# Substitutions in a minibinder against an Rrf2 family protein

The target was an Rrf2 family protein from Bacteroidota.

Target sequence: MNNLRFATLTHILLLLHSFKNEWLSSEWIAGSIYINAAIVRKELSVLHKKGFVETKKGKEGGYQLKIAADKILLSDVMKMVLLDGKIIDKKNNPNPECIIGKQINEKLDTLYQNINQQVFDYLNGQTLENFYQTFNK

Starting binder sequence: SMELHRRINKTLFSVFETEYALDQVSERGGKGAPARMLRYYFELERLLNKLMALLAEWRREKAAAQ

Predicted starting complex, target first:
């Protein structure tokens, strides 16, 4: 789930940046990225505690970025979801009766060990603004 | 370069999406699950190898910019 949480946090932040002149509700965000609204609310709470977003109460309220996108590092977002510094990792237990699933997880562990530091180094050099620009060209 | 960043970002998110799909198939199980898991594994292996190659290119560009 850590890699899914990173993608979710990043998608939330991209939406907030894309619509930076609006207050976005958790329900609107959840509908836009097709993720359960309770999960989105949990991740927004994390972003708020870390100082990345601010909230406005009321029917016209919602969330906006508190920190400009060119000041948000993707490595900082990744750190919010990491327990042991692993970016790409198997997060699901296979059916214990599935030998193929167990073997797949073992092979993925090897592949992930080879790449995790390289991905972190890349993300440490990227801002949310840099990442946003890769989509709208 | 911007194009390299686009390729890295696209590939990284494809890795995340493929991992999620593999996790869903593994969790649900069923008669066809081993075959679907193998297909997702090979796609994931392909994406990870592509990502490693792109990150190597990024490191070369970064080193050359000094």
């Amino acid at each position: 789930m850590n890699n899914l949480r990173f993608a979710t946090l990043t998608h939330i932040l991209l939406l907030l940046h894309s619509f930076k002149n609006e207050w976005l509700s958790s329900e609107w965000i959840a509908g836009s990225i097709y993720i359960n609204a309770a999960i989105v609310r949990k991740e927004l709470s994390v972003l708020h505690k870390k100082g990345f977003v601010e909230t406005k109460k009321g029917k016209e309220g919602g969330y906006q970025l508190k920190i400009a996108a060119d000041k948000i590092l993707l490595s900082d977002v990744m750190k919010m979801v990491l327990l042991d510094g692993k970016i790409i990792d198997k997060k699901n237990n296979p059916n214990p009766e599935c030998i193929i699933g167990k073997q797949i997880n073992e092979k993925l562990d090897t592949l992930y060990q080879n790449i995790n530091q390289q991905v972190f180094d890349y993300l440490n050099g990227q801002t949310l603004e840099n990442f946003y620009q890769t989509f709208n060209k | 370069s911007m194009e390299l960043h686009r390729r890295i970002n696209k590939t990284l998110f494809s890795v995340f999406e493929t991992e999620y799909a593999l996790d869903q198939v593994s969790e649900r199980g069923g008669k066809g699950a081993p075959a679907r898991m193998l297909r997702y594994y090979f796609e994931l292996e392909r994406l990870l190898n592509k990502l490693m190659a792109l990150l190597a290119e990024w490191r070369r560009e970064k080193a050359a910019a000094q």

Every structure and outcome described here was computed, and none was measured.

## 1. Phe16Met and Trp58Tyr

The binder substitutions Phe16Met and Trp58Tyr weakened predicted binding, so the starting design remained the parent. Met16 kept phenylalanine's contacts with target Asn3 and Phe6. Tyr58 still lay against target Tyr122 but lost Asp121, perhaps because its ring covered less surface than tryptophan's.

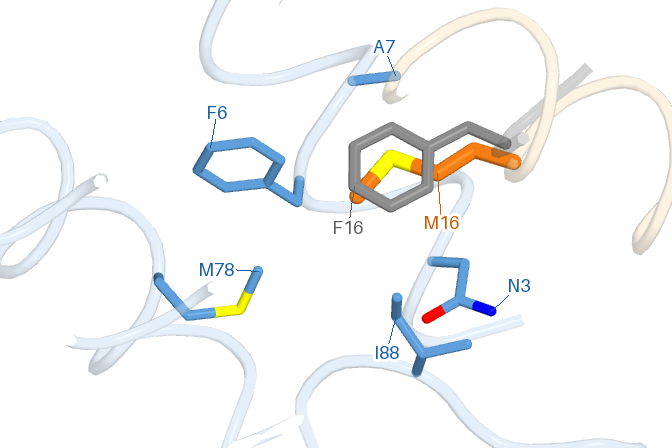
Phe16Met near target Asn3 and Phe6, with the old side chain gray, the new one orange and target residues blue. The close-ups each come from a single predicted structure, whose polar contacts are dashed; the text goes by what most predictions agree on, which may be fewer bonds.

## 2. His5Asn and Tyr41Arg

Together, His5Asn and Tyr41Arg were predicted to be advantageous, and this variant became the parent. In the binder's first helix, Asn5 replaced histidine's packing and hydrogen bond to target Tyr122 with a backbone hydrogen bond. In the second helix, Arg41 lost target Lys107, kept Ile104 and Leu108, and hydrogen-bonded to Asn93. Arginine's aliphatic stem and polar tip may suit this boundary between helix and loop.

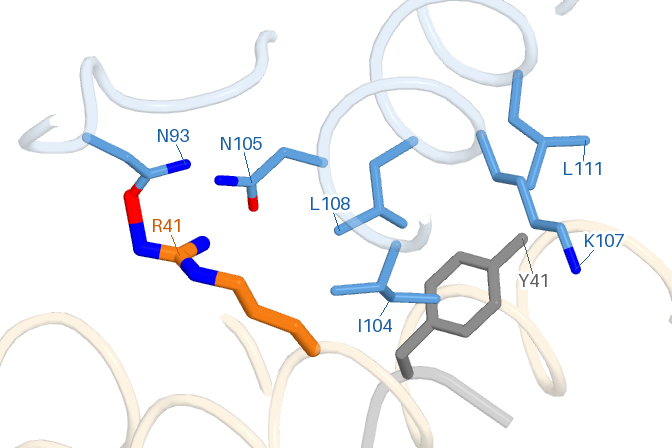
Tyr41Arg among target Asn93, Ile104, Lys107 and Leu108.

## 3. Arg6His and Ile8Glu

Arg6His with Ile8Glu gave a far poorer predicted binder and was discarded. In the parent, Arg6 touched target Thr134 and Ile8 rested on target Tyr122. The variant could not be placed reliably, so any penalty for putting a carboxylate against that ring remained conjecture.

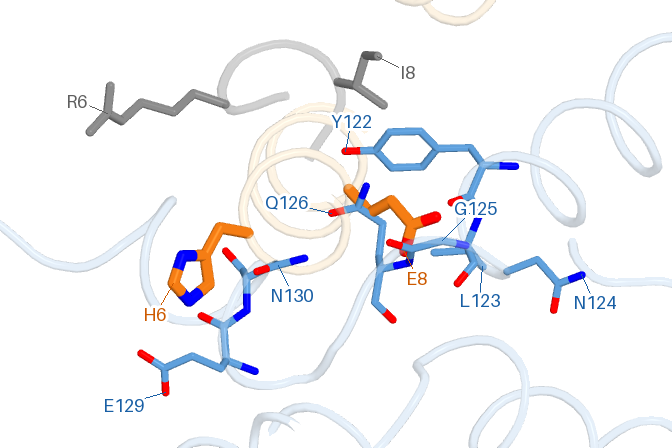
Arg6His and Ile8Glu, overlaid on the parent's pose, near target Tyr122 and Gln126.

## 4. Glu19Gln and Arg41Tyr

Glu19Gln and the reversion Arg41Tyr left predicted binding about the same, and the parent was kept. The binder shifted, with Gln19 retaining a hydrogen bond to target Tyr112, losing one to Asn3 and meeting Asp89 and Lys90. Tyr41 traded target Asn93 for Lys107. Arginine thus appeared dispensable, at least alongside Gln19.

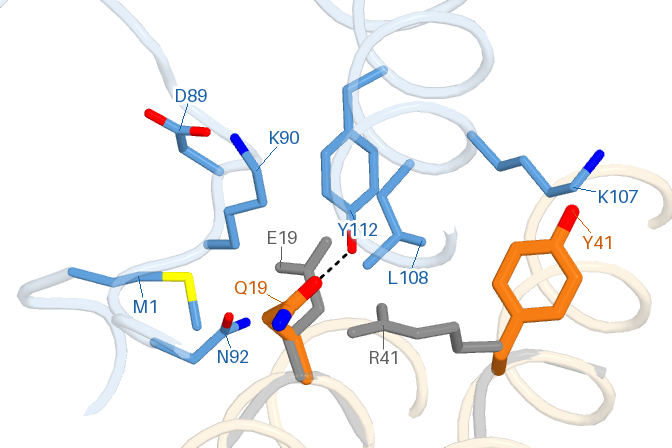
Glu19Gln and Arg41Tyr near target Asp89, Lys107 and Tyr112, with the parent overlaid on the new pose.

## 5. Asn5Trp and Phe16Tyr

Asn5Trp plus Phe16Tyr was computed to be unfavorable and was dropped. Trp5 leaned on target Gln126, giving up the backbone hydrogen bond to Tyr122. Tyr16 kept target Asn3 and Phe6 but lost Ala7; its hydroxyl may have fitted poorly in these largely nonpolar surroundings.

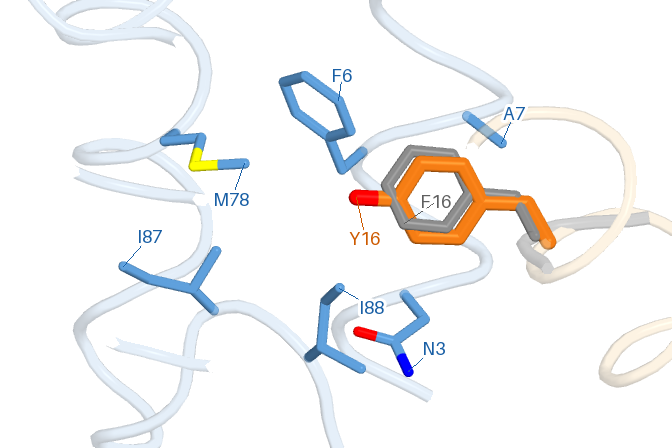
Phe16Tyr beside target Asn3, Phe6 and Ala7.

## 6. Phe42Ile and Leu55Phe

Phe42Ile and Leu55Phe, both in the second helix, were predicted to be tolerated but were not adopted. The smaller Ile42 held target Ile104 and lost Ile100, whereas the larger Phe55 added target Ile115 to Gln118, Val119 and Tyr122. The hydrophobic loss and gain may have cancelled.

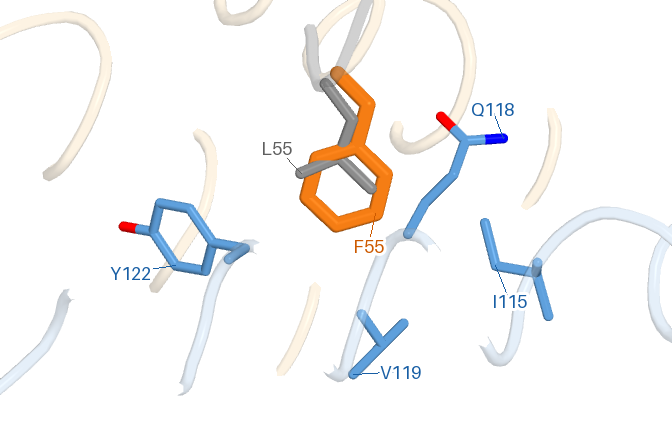
Leu55Phe with target Ile115, Gln118, Val119 and Tyr122.

## 7. Leu12Met and Leu38Arg

The modelled interaction was essentially unchanged by Leu12Met and Leu38Arg, so the parent stood. Met12 exchanged target Val119 for Leu123 and Phe131, staying among nonpolar partners. Leu38 had only grazed target Gly101 and Ile104, which may explain why an arginine without lasting contacts cost little.

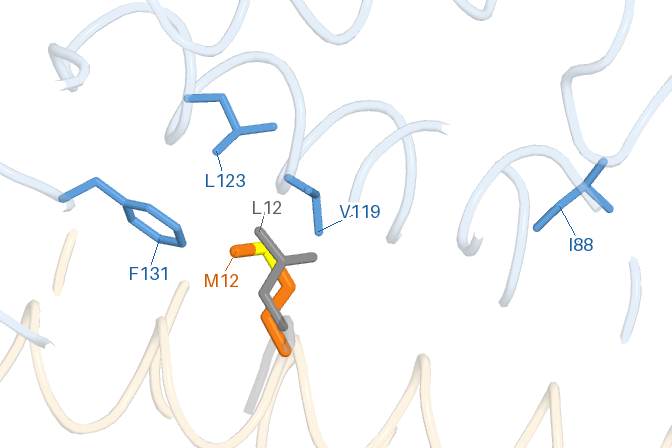
Leu12Met near target Val119, Leu123 and Phe131.

## 8. Asn9Gln and Tyr20Phe

Asn9Gln with Tyr20Phe was computed to be neutral and was not retained. The longer amide preserved hydrogen bonds to target Tyr122 and Thr134, while Phe20 kept target Leu4 but lost Ile35. These conservative substitutions apparently maintained the chemistry that mattered.

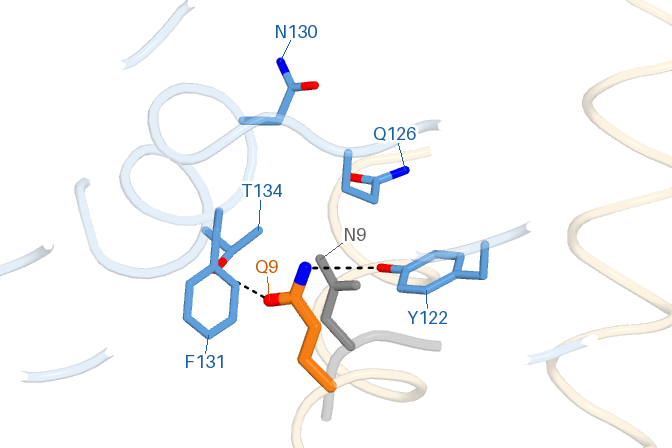
Asn9Gln beside target Tyr122, Phe131 and Thr134.

## 9. Phe13Arg and Leu55Gln

Predicted binding was weaker with Phe13Arg and Leu55Gln, and neither was kept. Arg13 lost phenylalanine's contact with target Phe135 and found no stable partner. The binder docked differently, carrying Gln55 from target Gln118, Val119 and Tyr122 to hydrogen bonds with the backbone of Tyr34 and Asn36. Making both hydrophobic positions polar probably undermined the original arrangement.

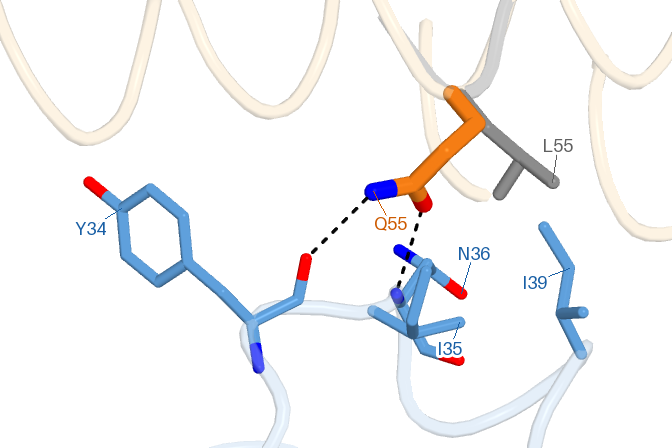
Leu55Gln near target Tyr34, Ile35 and Asn36, with the parent overlaid on the new pose.

## 10. Lys10Trp and Tyr20Met

Lys10Trp and Tyr20Met produced a better predicted binder, which became the parent. Lys10 had scarcely reached target Thr134, whereas the broad indole covered Thr134 and Phe135. Flexible Met20 kept target Ile35 and exchanged Leu4 for His11. Binder Phe13 and Phe16 also met that histidine, and binder Gln24 hydrogen-bonded to the backbone of target Tyr34, suggesting that the first helix fitted more closely.

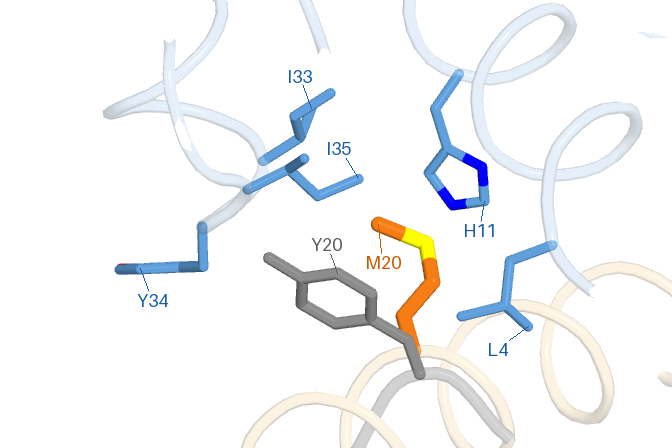
Tyr20Met among target Leu4, His11 and Ile35.

## 11. Glu17Phe and Leu55Ala

Glu17Phe with Leu55Ala was predicted to be severely damaging and was rejected. Phe17 forfeited glutamate's hydrogen bond to target His11 without gaining steady packing. Ala55 reached only target Gln118, abandoning Ile115, Val119 and Tyr122. Either the polar or the hydrophobic loss could have dominated.

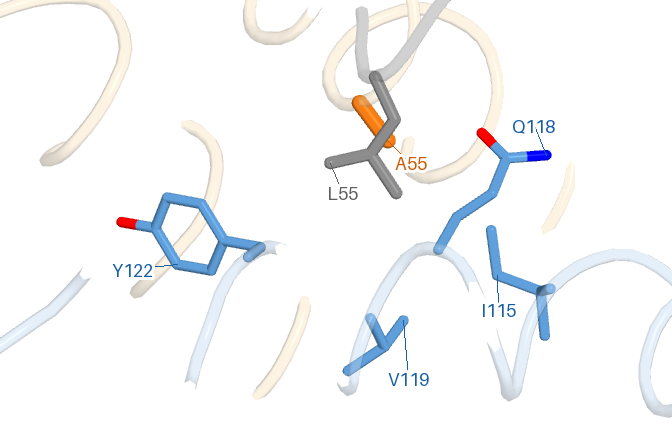
Leu55Ala opposite target Ile115, Gln118, Val119 and Tyr122.

## 12. Phe13Met and Pro34Lys

With Phe13Met and Pro34Lys the modelled interaction became stronger, and both were carried forward. Phe13 had touched target His11, Leu14 and Phe135; Met13 settled against Phe131 and Phe135, consistent with methionine's tendency to pack against aromatic rings. Neither residue at binder position 34 made lasting target contact, so the contacts did not explain any contribution from lysine.

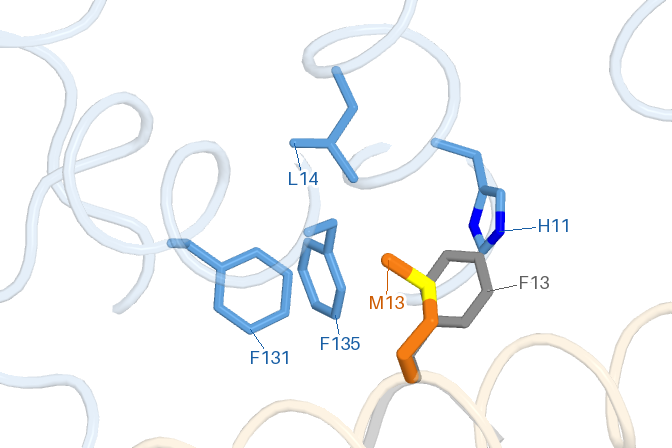
Phe13Met with target His11, Leu14, Phe131 and Phe135.

## 13. Met13Ala and Asn49Asp

Met13Ala and Asn49Asp made predicted binding much weaker and were discarded. Ala13 retained target Phe135 but lost Phe131, and nearby binder Leu12 and Phe16 also lost packing. Asp49 gave up only a glancing contact with target Leu111. Truncating methionine seemed the likelier cause, although the added charge was not tested separately.

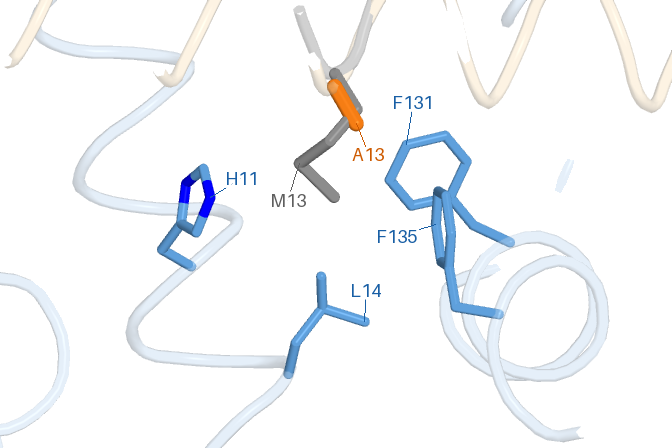
Met13Ala near target Phe131 and Phe135.

## 14. Glu19Val and Arg41Asn

The pair Glu19Val and Arg41Asn was computed to be highly unfavorable, leaving the parent in place. Val19 touched target Leu4 but could not reproduce the hydrogen bond to Tyr112. Asn41 still met target Pro94, Ile104 and Leu108, yet lacked arginine's hydrogen bonds to Asn105 and the Asn92 backbone, presumably being too short.

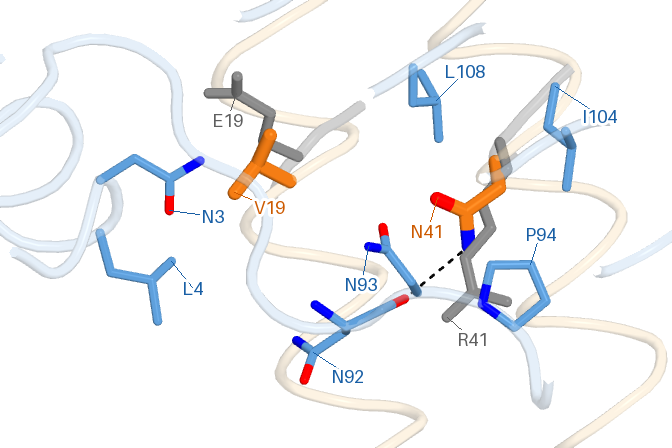
Glu19Val and Arg41Asn with target Leu4, Asn92, Pro94 and Ile104.

## 15. Asn9Phe and Lys34Glu

A much poorer predicted binder resulted from Asn9Phe and Lys34Glu, and it was set aside. Phe9 kept target Phe131 but could not hydrogen-bond to Tyr122 or Thr134. The binder shifted, and its Met13 lost both aromatic partners. Glu34 also lay close to target Glu97, possibly adding repulsion.

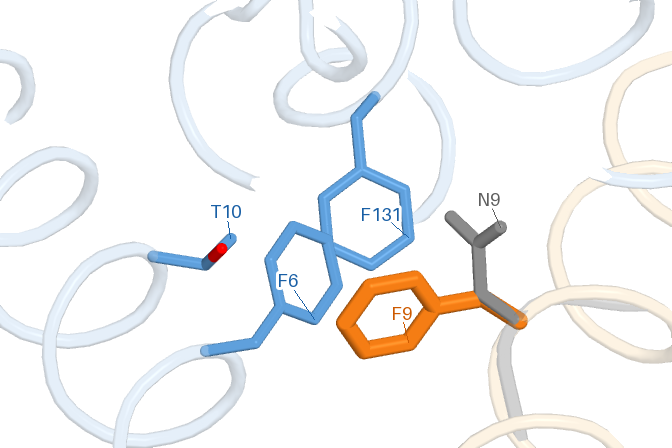
Asn9Phe near target Phe6, Thr10 and Phe131, with the parent overlaid on the new pose.

## 16. Glu27Asp and Glu45Val

Glu27Asp and Glu45Val weakened the modelled interaction and were not kept. Asp27 preserved the salt bridge to target Lys91. Val45 packed against target Lys107, Leu108 and Leu111 but lost Ile104 and the salt bridge to Lys107, a plausible source of the decline.

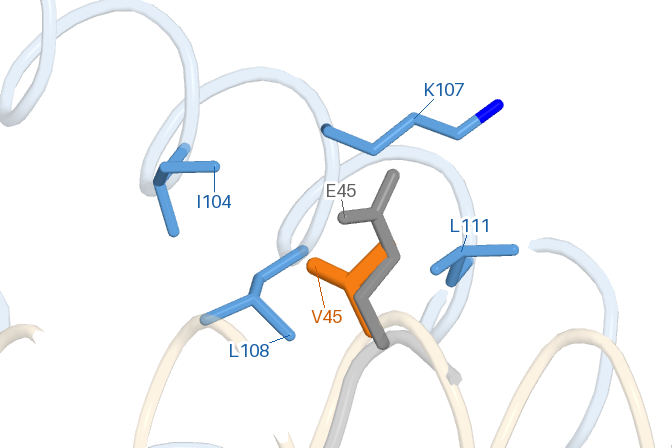
Glu45Val beside target Ile104, Lys107, Leu108 and Leu111.

## 17. Arg6Gln and Met37Gln

Arg6Gln combined with Met37Gln was predicted to be damaging, so the parent was retained. Gln6 sat more firmly against target Thr134 than arginine had, but Gln37 lost methionine's contact with target Pro94. A polar amide was probably a poorer partner for that nonpolar ring.

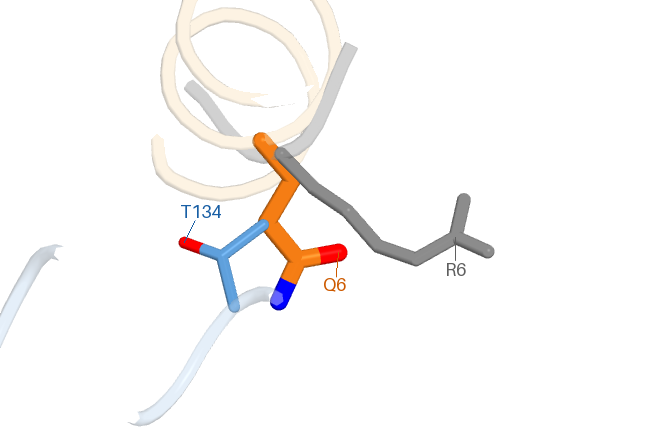
Arg6Gln next to target Thr134.

## 18. Glu27Ser and Leu48Met

Predicted binding was far weaker after Glu27Ser and Leu48Met, and both were dropped. Met48 kept target Leu111 and Tyr112 and added Ile115, whereas the short, neutral Ser27 lost the salt bridge to target Lys91. The extra packing apparently could not offset the missing charge pair.

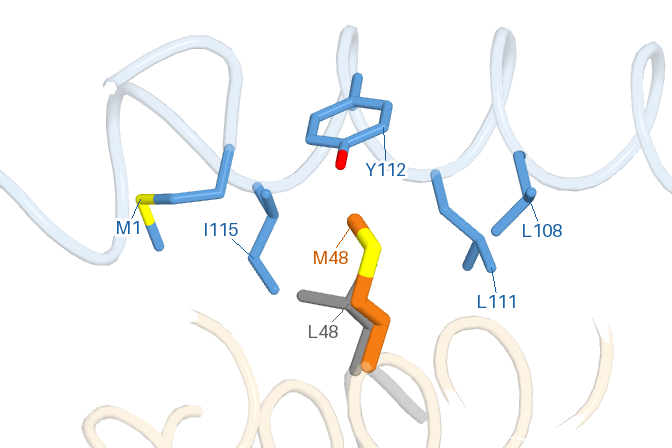
Leu48Met among target Leu111, Tyr112 and Ile115.

## The final design and the target's preferences

Variant 12 was the best design and a far better predicted binder than the start, with a confidently modelled interface. It carried His5Asn, Lys10Trp, Phe13Met, Tyr20Met, Pro34Lys and Tyr41Arg.

Final binder sequence: SMELNRRINWTLMSVFETEMALDQVSERGGKGAKARMLRYRFELERLLNKLMALLAEWRREKAAAQ

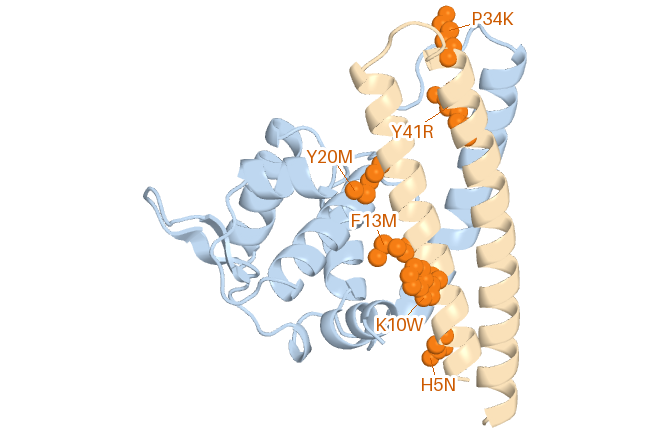
The final complex, with the target pale blue, the binder pale orange and side chains differing from the start as orange spheres.

Because substitutions came in pairs, preferences at single positions are inferences. The predictions favored a hydrophobic face spanning both binder helices. In the first, Trp10, Leu12 and Met13 covered the target patch around Phe131 and Phe135, Phe16 and Met20 met target Ala7 and His11, and Ile8 lay on target Tyr122. In the second, large nonpolar residues at 55 and 58 suited the target helix from Ile115 to Tyr122, and Met37 suited target Pro94.

Around this face, the predictions favored matched polar groups: an amide at binder position 9 for target Tyr122 and Thr134, glutamate or glutamine at 19 for target Tyr112, and acidic residues at 27 and 45 for target Lys91 and Lys107. Binder position 41 did best with a long side chain combining packing surface and a polar tip, such as arginine or, alongside Gln19, tyrosine.

The predictions disfavored variants that cut binder positions 13 or 55 to alanine, made the hydrophobic face polar, removed those hydrogen bonds or salt bridges, or placed a negative charge near target Glu97.